# A minibinder for an archaeal Hsp90 activator homologue

The target is an archaeal Activator of Hsp90 ATPase homologue 1/2-like C-terminal domain-containing protein.

Target sequence: MDPRILRKEVITSALIADVWTIWTTPEGITSFLAPKANIKLEVQGPYEIFFDPEAPLGFRGTEGCKLLGFDPMKILSAEWKAPPEFPNVRRQNTRVDIYFERVEALSKVRVEHSAWQEGEEWDAAYEFFDRAWDLDLARMQQRLSSGPIDWRKPYVPAWHRLHEQRIRDHVPVETPKQRLQ

Starting binder: MRKLTRAEVERIARELLSPEQRRRFRRYLAVLPPDLDDKAAASALRYARNGWGHFMPSDEIRRAIARFRR

This is the structural model for those sequences.
């Protein structure tokens, strides 16, 4: 079987340089993806995203992840790490490749999340990231159009709130298909 | 202030989390130390409720922990 790759794609009216900057700077990442980050744009530089900076050490995000490579405004490649609820997956890094492309007057962002292995915990982690990337890219688009996310009341699109409410109420949910925004 | 046991944090979780969220919570709690300070307990409850990057303000959770301690 071919190794699976989680793929997401969105289009934005933002300039490609602005999109590049929010993915490659601590100030950019903390404006849409997580409250804190440690990033240096160098091969093997840190690419650490702290989704819960108040968690105990080692449980905050992608501690230890590094940039694997980049070509400005074309591709960013980094190690990624699963949340602690998937401890066997989390012991191994996955890979994220983010492609940036100008399409006429618009910018296209394509995410490819790879290095998945087989197993029930890996399947659960893949399912988690399938939803997480949809939220992350919606927040990216909100950031690019309306300014930084306020982590005291972070932007959550309506389809995500409905999904979480149905899980809370034990009702089966449908994941919406990706849409242009 | 004394640390909370797993059982105490689980009681607080029943006020704040759905059964589905409590399953996520138990998986996360299993990798943490058995007794938690308020910060670690709040972190686990936030994670179970929202996952990473989906922070609610921690005031609701802090108040729930404070109510429990009274």
């Amino acid at each position: 079987m071919d190794p699976r790759i989680l793929r997401k794609e969105v289009i934005t009216s933002a300039l490609i340089a602005d999109v590049w900057t929010i993915w490659t700077t601590p100030e950019g990442i903390t404006s849409f993806l997580a409250p804190k980050a440690n990033i240096k744009l160098e091969v093997q530089g840190p690419y650490e995203i702290f989704f819960d900076p108040e968690a105990p050490l080692g449980f905050r995000g992608t501690e230890g992840c590094k940039l694997l490579g980049f070509d400005p405004m074309k591709i960013l490649s980094a190690e990624w790490k699963a949340p602690p609820e998937f401890p066997n997956v989390r012991r191994q890094n996955t890979r994220v490749d983010i492609y940036f492309e100008r399409v006429e007057a618009l910018s296209k962002v394509r995410v490819e999340h790879s290095a998945w292995q087989e197993g029930e915990e890996w399947d659960a982690a893949y399912e988690f990231f399938d939803r997480a990337w949809d939220l992350d890219l919606a927040r990216m688009q909100q950031r690019l159009s309306s300014g930084p996310i306020d982590w005291r009341k972070p932007y959550v699109p309506a389809w995500h709130r409905l999904h979480e409410q149905r899980i809370r109420d034990h009702v089966p949910v449908e994941t919406p298909k990706q849409r242009l925004q | 202030m004394r640390k909370l046991t797993r059982a105490e944090v689980e009681r607080i979780a029943r006020e704040l989390l759905s059964p589905e969220q409590r399953r996520r919570f138990r998986r996360y709690l299993a990798v943490l130390p058995p007794d938690l300070d308020d910060k670690a307990a709040a972190s686990a409850l936030r994670y179970a409720r929202n996952g990473w990057g989906h922070f609610m303000p921690s005031d609701e959770i802090r108040r729930a922990i404070a109510r429990f301690r009274r």

Every structure and outcome here comes from computation, not from laboratory measurement.

## The binder's second and third helices

Q: Round 1 puts alanine in place of the binder's Ser43, which hydrogen-bonds from helix 3 to target Asp52 and rests against Ala55. How does the variant's predicted binding compare with the starting design's?

A: It is predicted to bind more tightly and becomes the incumbent, the design on which further swaps are made. Ala43 keeps the Ala55 contact without the hydrogen bond, and binder Lys39 now reaches target Pro56. A small, helix-favoring side chain probably matters more here than a hydroxyl.

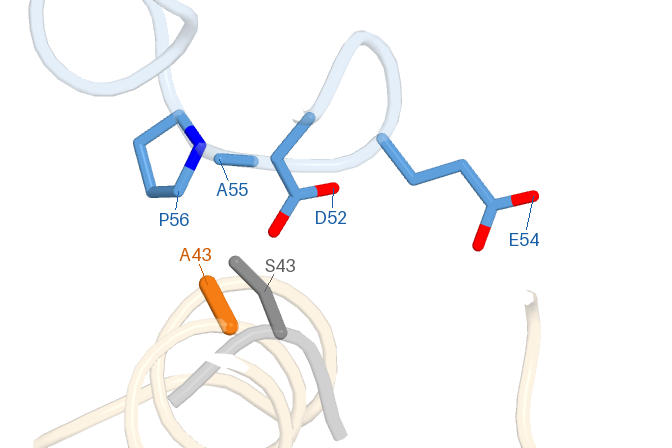
Alanine (orange) in place of Ser43 (gray), with target Asp52, Glu54, Ala55 and Pro56 in blue. Throughout, dashed lines are the polar contacts of just the one model drawn; the discussion ignores those that don't recur across predictions.

Q: Round 2 puts methionine in place of both Tyr28 and Lys39. Tyr28, in helix 2, lies against target Phe59 and Pro84, while Lys39 runs along target Glu54, Ala55 and Pro56, near Arg60. Is predicted binding worse than the incumbent's?

A: Yes, worse. Met28 loses Phe59, and Met39 loses Glu54. Either the aromatic ring or the positive charge may be missed, since the swaps come together.

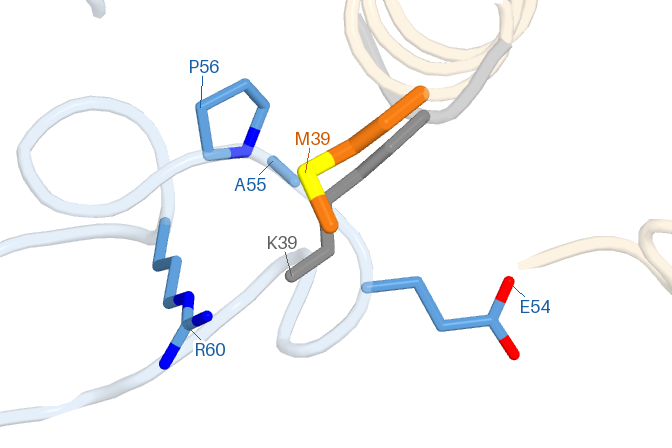
Methionine in place of Lys39, with target Glu54, Ala55, Pro56 and Arg60.

## Binder Tyr47 and the loop beyond it

Q: Round 3 tries threonine in place of Tyr47 and aspartate in place of Pro57. Tyr47, in helix 3, touches target Pro83 and Glu85 and hydrogen-bonds to the latter; Pro57, in the following loop, only grazes target Glu54. Is this bad news for binding?

A: Yes, predicted binding suffers badly. Thr47 hydrogen-bonds to target Asp52 instead, Asp57 finds no lasting partner, and binder Arg27 loses its salt bridge to Glu85. Threonine is probably too short to do the ring's job, though the aspartate may share the blame.

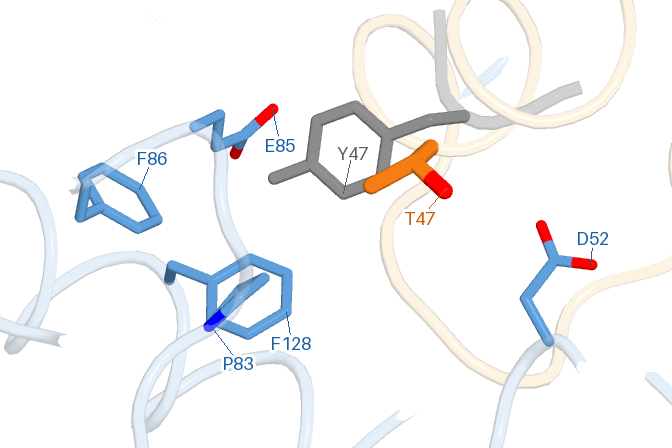
Threonine in place of Tyr47, with target Asp52, Pro83 and Glu85.

Q: Round 4 has isoleucine in place of Tyr47, the partner of target Pro83 and Glu85, and glycine in place of Phe55, a loop residue touching target Pro35, Phe51 and Asp52. How does it bind beside the incumbent?

A: It is predicted to bind far more weakly, and its placement is too uncertain to reveal new contacts. Losing two aromatic rings plausibly removes too much packing surface.

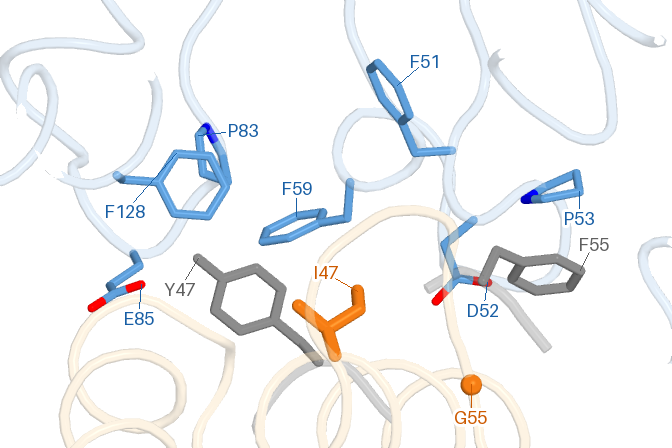
Isoleucine in place of Tyr47 and glycine in place of Phe55, laid onto the earlier pose, with target Phe51, Asp52, Pro83 and Glu85.

Q: Round 5 puts lysine in place of Tyr47, again removing the ring beside target Pro83 and Glu85, and valine in place of Trp52. That loop tryptophan nestles among target Phe51, Arg60, Gly61, Pro83 and Pro84. Is this a worse binder than the incumbent?

A: Yes, it is predicted to be worse. The binder shifts, with Lys47 forming salt bridges to target Asp52 and Glu85, and Val52 meeting target Phe128. The new charge pairs apparently cannot make up for the lost aromatic packing.

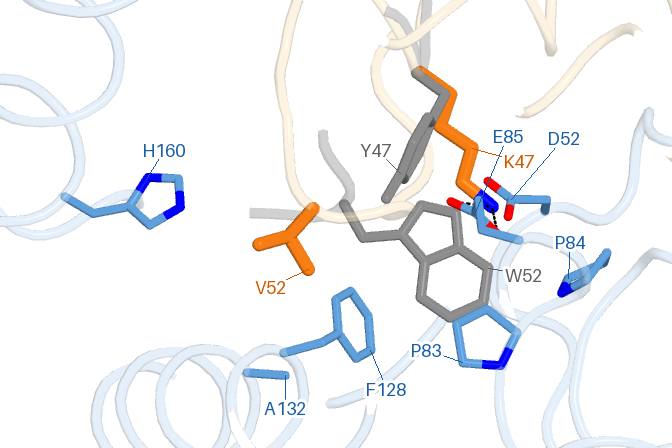
Lysine in place of Tyr47 and valine in place of Trp52, with the old binder laid onto the new pose beside target Asp52, Glu85 and Phe128.

## Around the target's acidic loops

Q: Round 6 tries lysine in place of Arg46, which forms salt bridges from helix 3 to target Asp52 and Glu54. Does that spell trouble for binding?

A: Yes, computed binding falls sharply. Lys46 pairs only with Asp52, and contacts rearrange elsewhere, with binder Tyr28 leaving target Phe59. Since the charge is unchanged, arginine's reach and broad hydrogen-bonding tip probably help seat the binder.

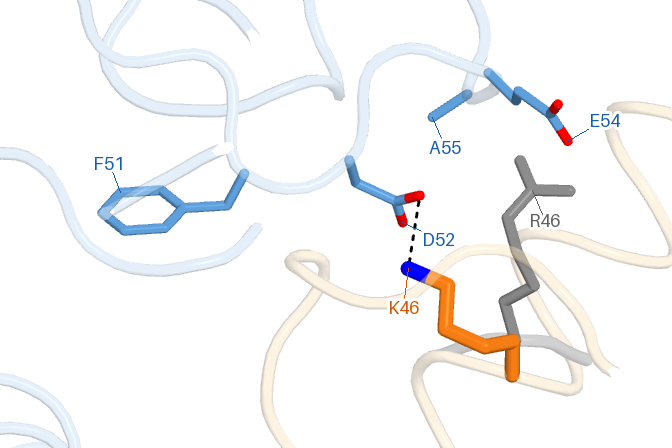
Lysine in place of Arg46, with target Phe51, Asp52, Glu54 and Ala55.

Q: Round 7 puts glutamine in place of Arg27, the helix 2 residue salt-bridged to target Glu85, and arginine in place of Ala43, which touches target Ala55. How does binding compare with the incumbent's?

A: It is predicted to be far weaker, and no reliable arrangement emerges. Glutamine cannot form the salt bridge, and arginine may crowd the target loop; either could be responsible.

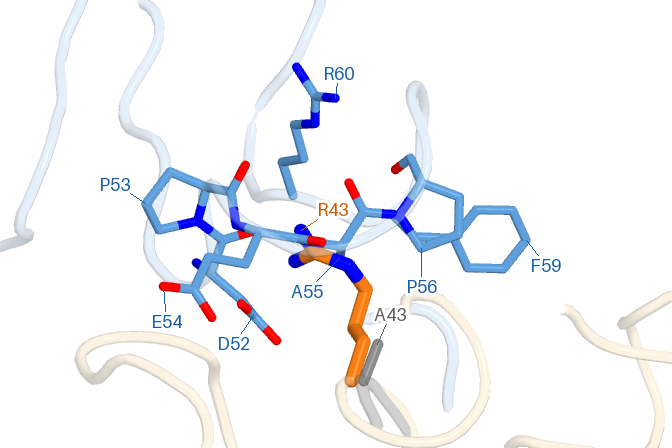
Arginine in place of Ala43, laid onto the earlier pose, with target Asp52, Ala55, Phe59 and Arg60.

Q: Round 8 combines isoleucine in place of Tyr47 with tyrosine in place of Gly53. Tyr47 meets target Pro83 and Glu85, and the loop glycine's backbone hydrogen-bonds to target Arg139. Is the variant worse at binding?

A: Yes, far worse in the prediction, which leaves the binder's position unresolved. The loop may need glycine's flexibility, but every variant so far lacking Tyr47 has lost ground, so the effect at position 53 is unclear.

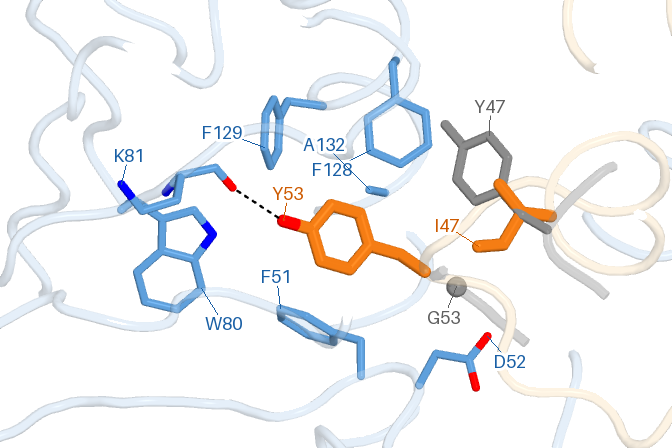
Isoleucine in place of Tyr47 and tyrosine in place of Gly53, with target Phe51, Asp52, Trp80 and Phe128.

Q: Round 9 makes one swap, leucine in place of Ala43, opposite target Ala55. Is that bad news for binding?

A: Yes, predicted binding suffers greatly, and there is no trustworthy complex to inspect. Leucine is nonpolar and helix-friendly like alanine, so size is the likely problem: helix 3 seems to sit too near the target to admit it.

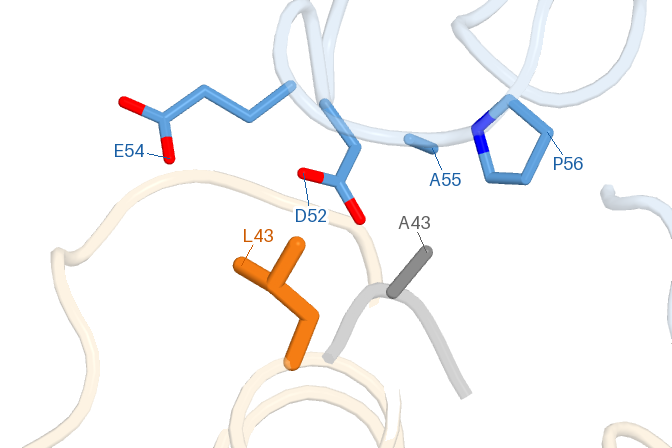
Leucine in place of Ala43, with target Asp52, Glu54, Ala55 and Pro56.

Q: Round 10 puts lysine in place of both Arg46 and Asn50 in helix 3. The arginine pairs with target Asp52 and Glu54, while the asparagine just brushes target Glu164. How does this variant compare with the incumbent?

A: It is expected to bind far more weakly, with no well-defined fit. Lysine at position 46 is costly alone and could account for this; the second lysine does not rescue it.

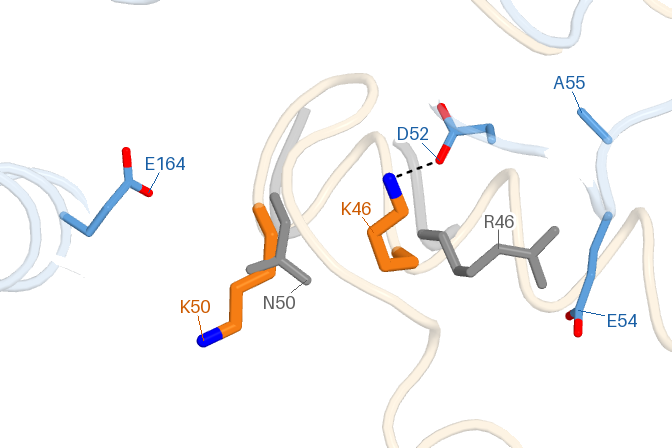
Lysine in place of Arg46 and Asn50, with target Asp52, Glu54, Ala55 and Glu164.

## Helix 3 and the flanks of the site

Q: Round 11 has arginine in place of Lys39 and tyrosine in place of Pro57. Lys39 lies along target Glu54, Ala55 and Pro56, near the like-charged Arg60, and Pro57 hardly reaches Glu54. Is predicted binding worse than the incumbent's?

A: No, it is better, and both swaps join Ala43 in the new incumbent. Arg39 keeps the lysine's neighbors, while Tyr57 leans on target Arg152. That added packing may explain the gain, though neither swap is tested alone. Binder Arg46 loses its bridge to Glu54, suggesting that this particular pairing is dispensable.

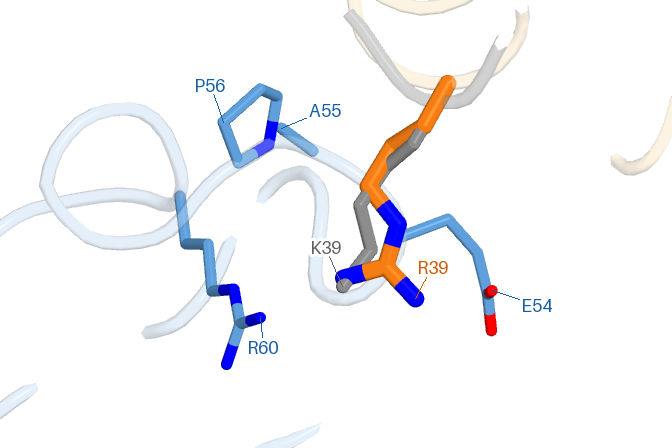
Arginine in place of Lys39, with target Glu54, Ala55, Pro56 and Arg60.

Q: Round 12 tries asparagine in place of Arg24, a helix 2 residue in only glancing contact with target Glu85. Does binding suffer?

A: Yes, predicted binding drops steeply, and the binder cannot be placed with confidence. So faint a contact does not explain the loss. Longer-range attraction to Glu85 may matter, or asparagine may weaken the helix.

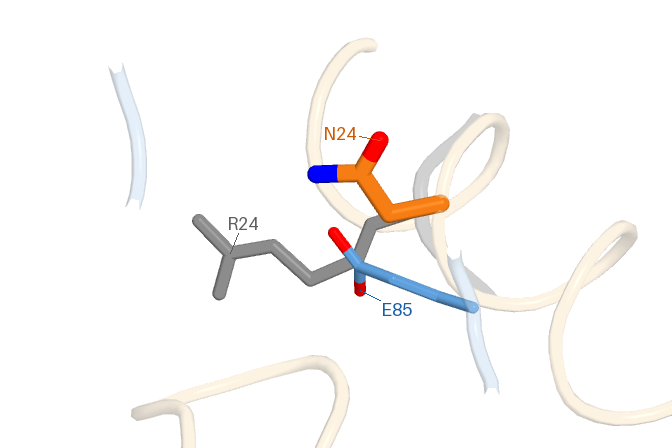
Asparagine in place of Arg24, with target Glu85.

Q: Round 13 puts leucine in place of Met56, a loop residue resting on target Pro154. How does it bind relative to the incumbent?

A: It is predicted to bind about as well, so the incumbent stays. Leu56 keeps Pro154 and also touches target Arg152. Two nonpolar side chains of similar size seem interchangeable here.

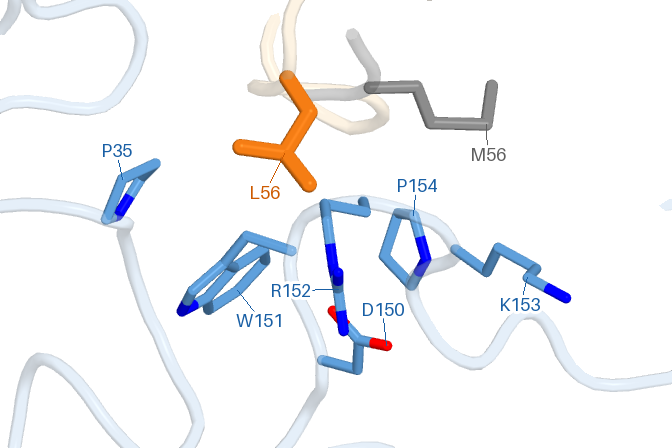
Leucine in place of Met56, with target Trp151, Arg152 and Pro154.

Q: Round 14 tries phenylalanine in place of Arg49, a helix 3 residue near the target's equally positive Arg168, and tryptophan in place of Met56, the partner of target Pro154. Is this variant worse at binding?

A: Yes, its modelled binding is worse. Phe49 makes no stable contact, and Trp56 trades Pro154 for target Glu54 and Trp151. Tryptophan may be too bulky for methionine's spot, although phenylalanine could also contribute.

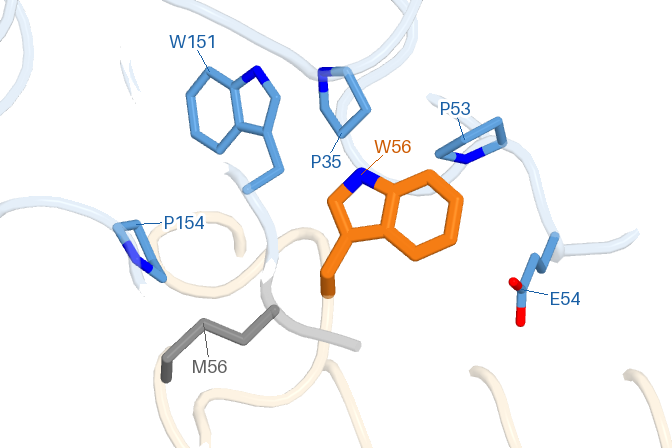
Tryptophan in place of Met56, with target Glu54, Trp151 and Pro154.

Q: Round 15 puts serine back in place of Ala43, beside target Ala55, and leucine in place of Tyr47, beside target Pro83 and Glu85. Is the pair bad news for binding?

A: Yes, predicted binding suffers heavily, leaving no dependable view of the contacts. Serine already trails alanine in round 1, and leucine probably adds to the cost by lacking tyrosine's ring and hydroxyl.

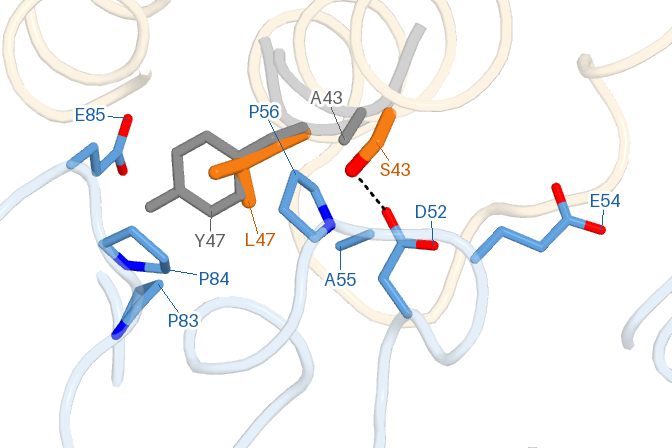
Serine in place of Ala43 and leucine in place of Tyr47, with target Asp52, Ala55, Pro83 and Glu85.

Q: Round 16 has glutamine in place of Ser18, a loop residue that skims target Ile167 and His170, and methionine in place of Arg49, near target Arg168. How does it compare with the incumbent?

A: It is predicted to bind more tightly, and both swaps are kept. Gln18 only brushes Arg168, Met49 has no consistent partner, and binder Arg39 gains a hydrogen bond to the backbone of target Glu54. Relief of charge repulsion is plausible but unproven: the swaps come together, and round 14 removes the same charge in a variant that loses ground.

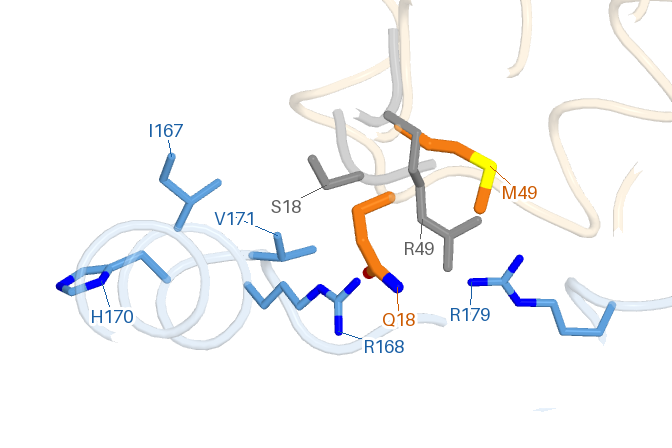
Glutamine in place of Ser18 and methionine in place of Arg49, with target Ile167, Arg168 and His170.

## The whole interface

The best design is the round 16 variant, which carries Gln18, Arg39, Ala43, Met49 and Tyr57. It is predicted to bind far better than the start, with a confidently modelled interface.

Final binder: MRKLTRAEVERIARELLQPEQRRRFRRYLAVLPPDLDDRAAAAALRYAMNGWGHFMYSDEIRRAIARFRR

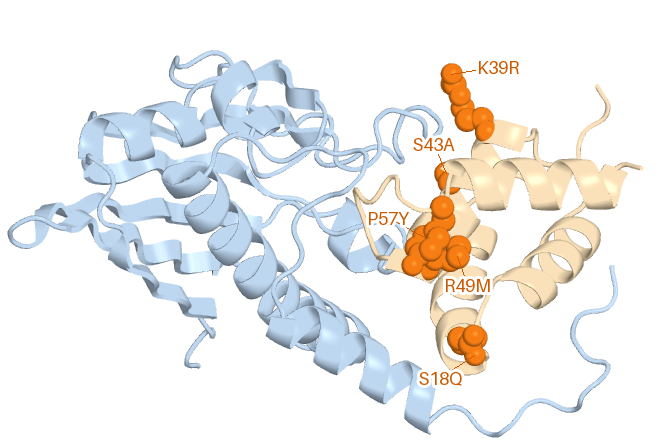
The final complex, with the target pale blue, the binder pale orange and the side chains that differ from the start as orange spheres.

The predictions favor aromatic binder residues against the target's proline-rich loops: Tyr28 on Phe59 and Pro84, Tyr47 on Pro83 and Glu85, Trp52 among Phe51, Arg60 and Pro83, and Phe55 on Pro35. Every variant lacking one fares worse, though each also carries a second swap. They also favor arginine facing the target's acids, at binder position 46 for Asp52 and at 24 and 27 for Glu85, with single swaps supporting 24 and 46. Position 43 does best with a small alanine against target Ala55.

On the binder's flanks, the predictions favor methionine or leucine at 56, Arg39 together with Tyr57, and Gln18 together with Met49. They argue against bulk at 43, lysine at 46, asparagine at 24 and removal of the central aromatic rings, and more tentatively against a positive charge facing target Arg168.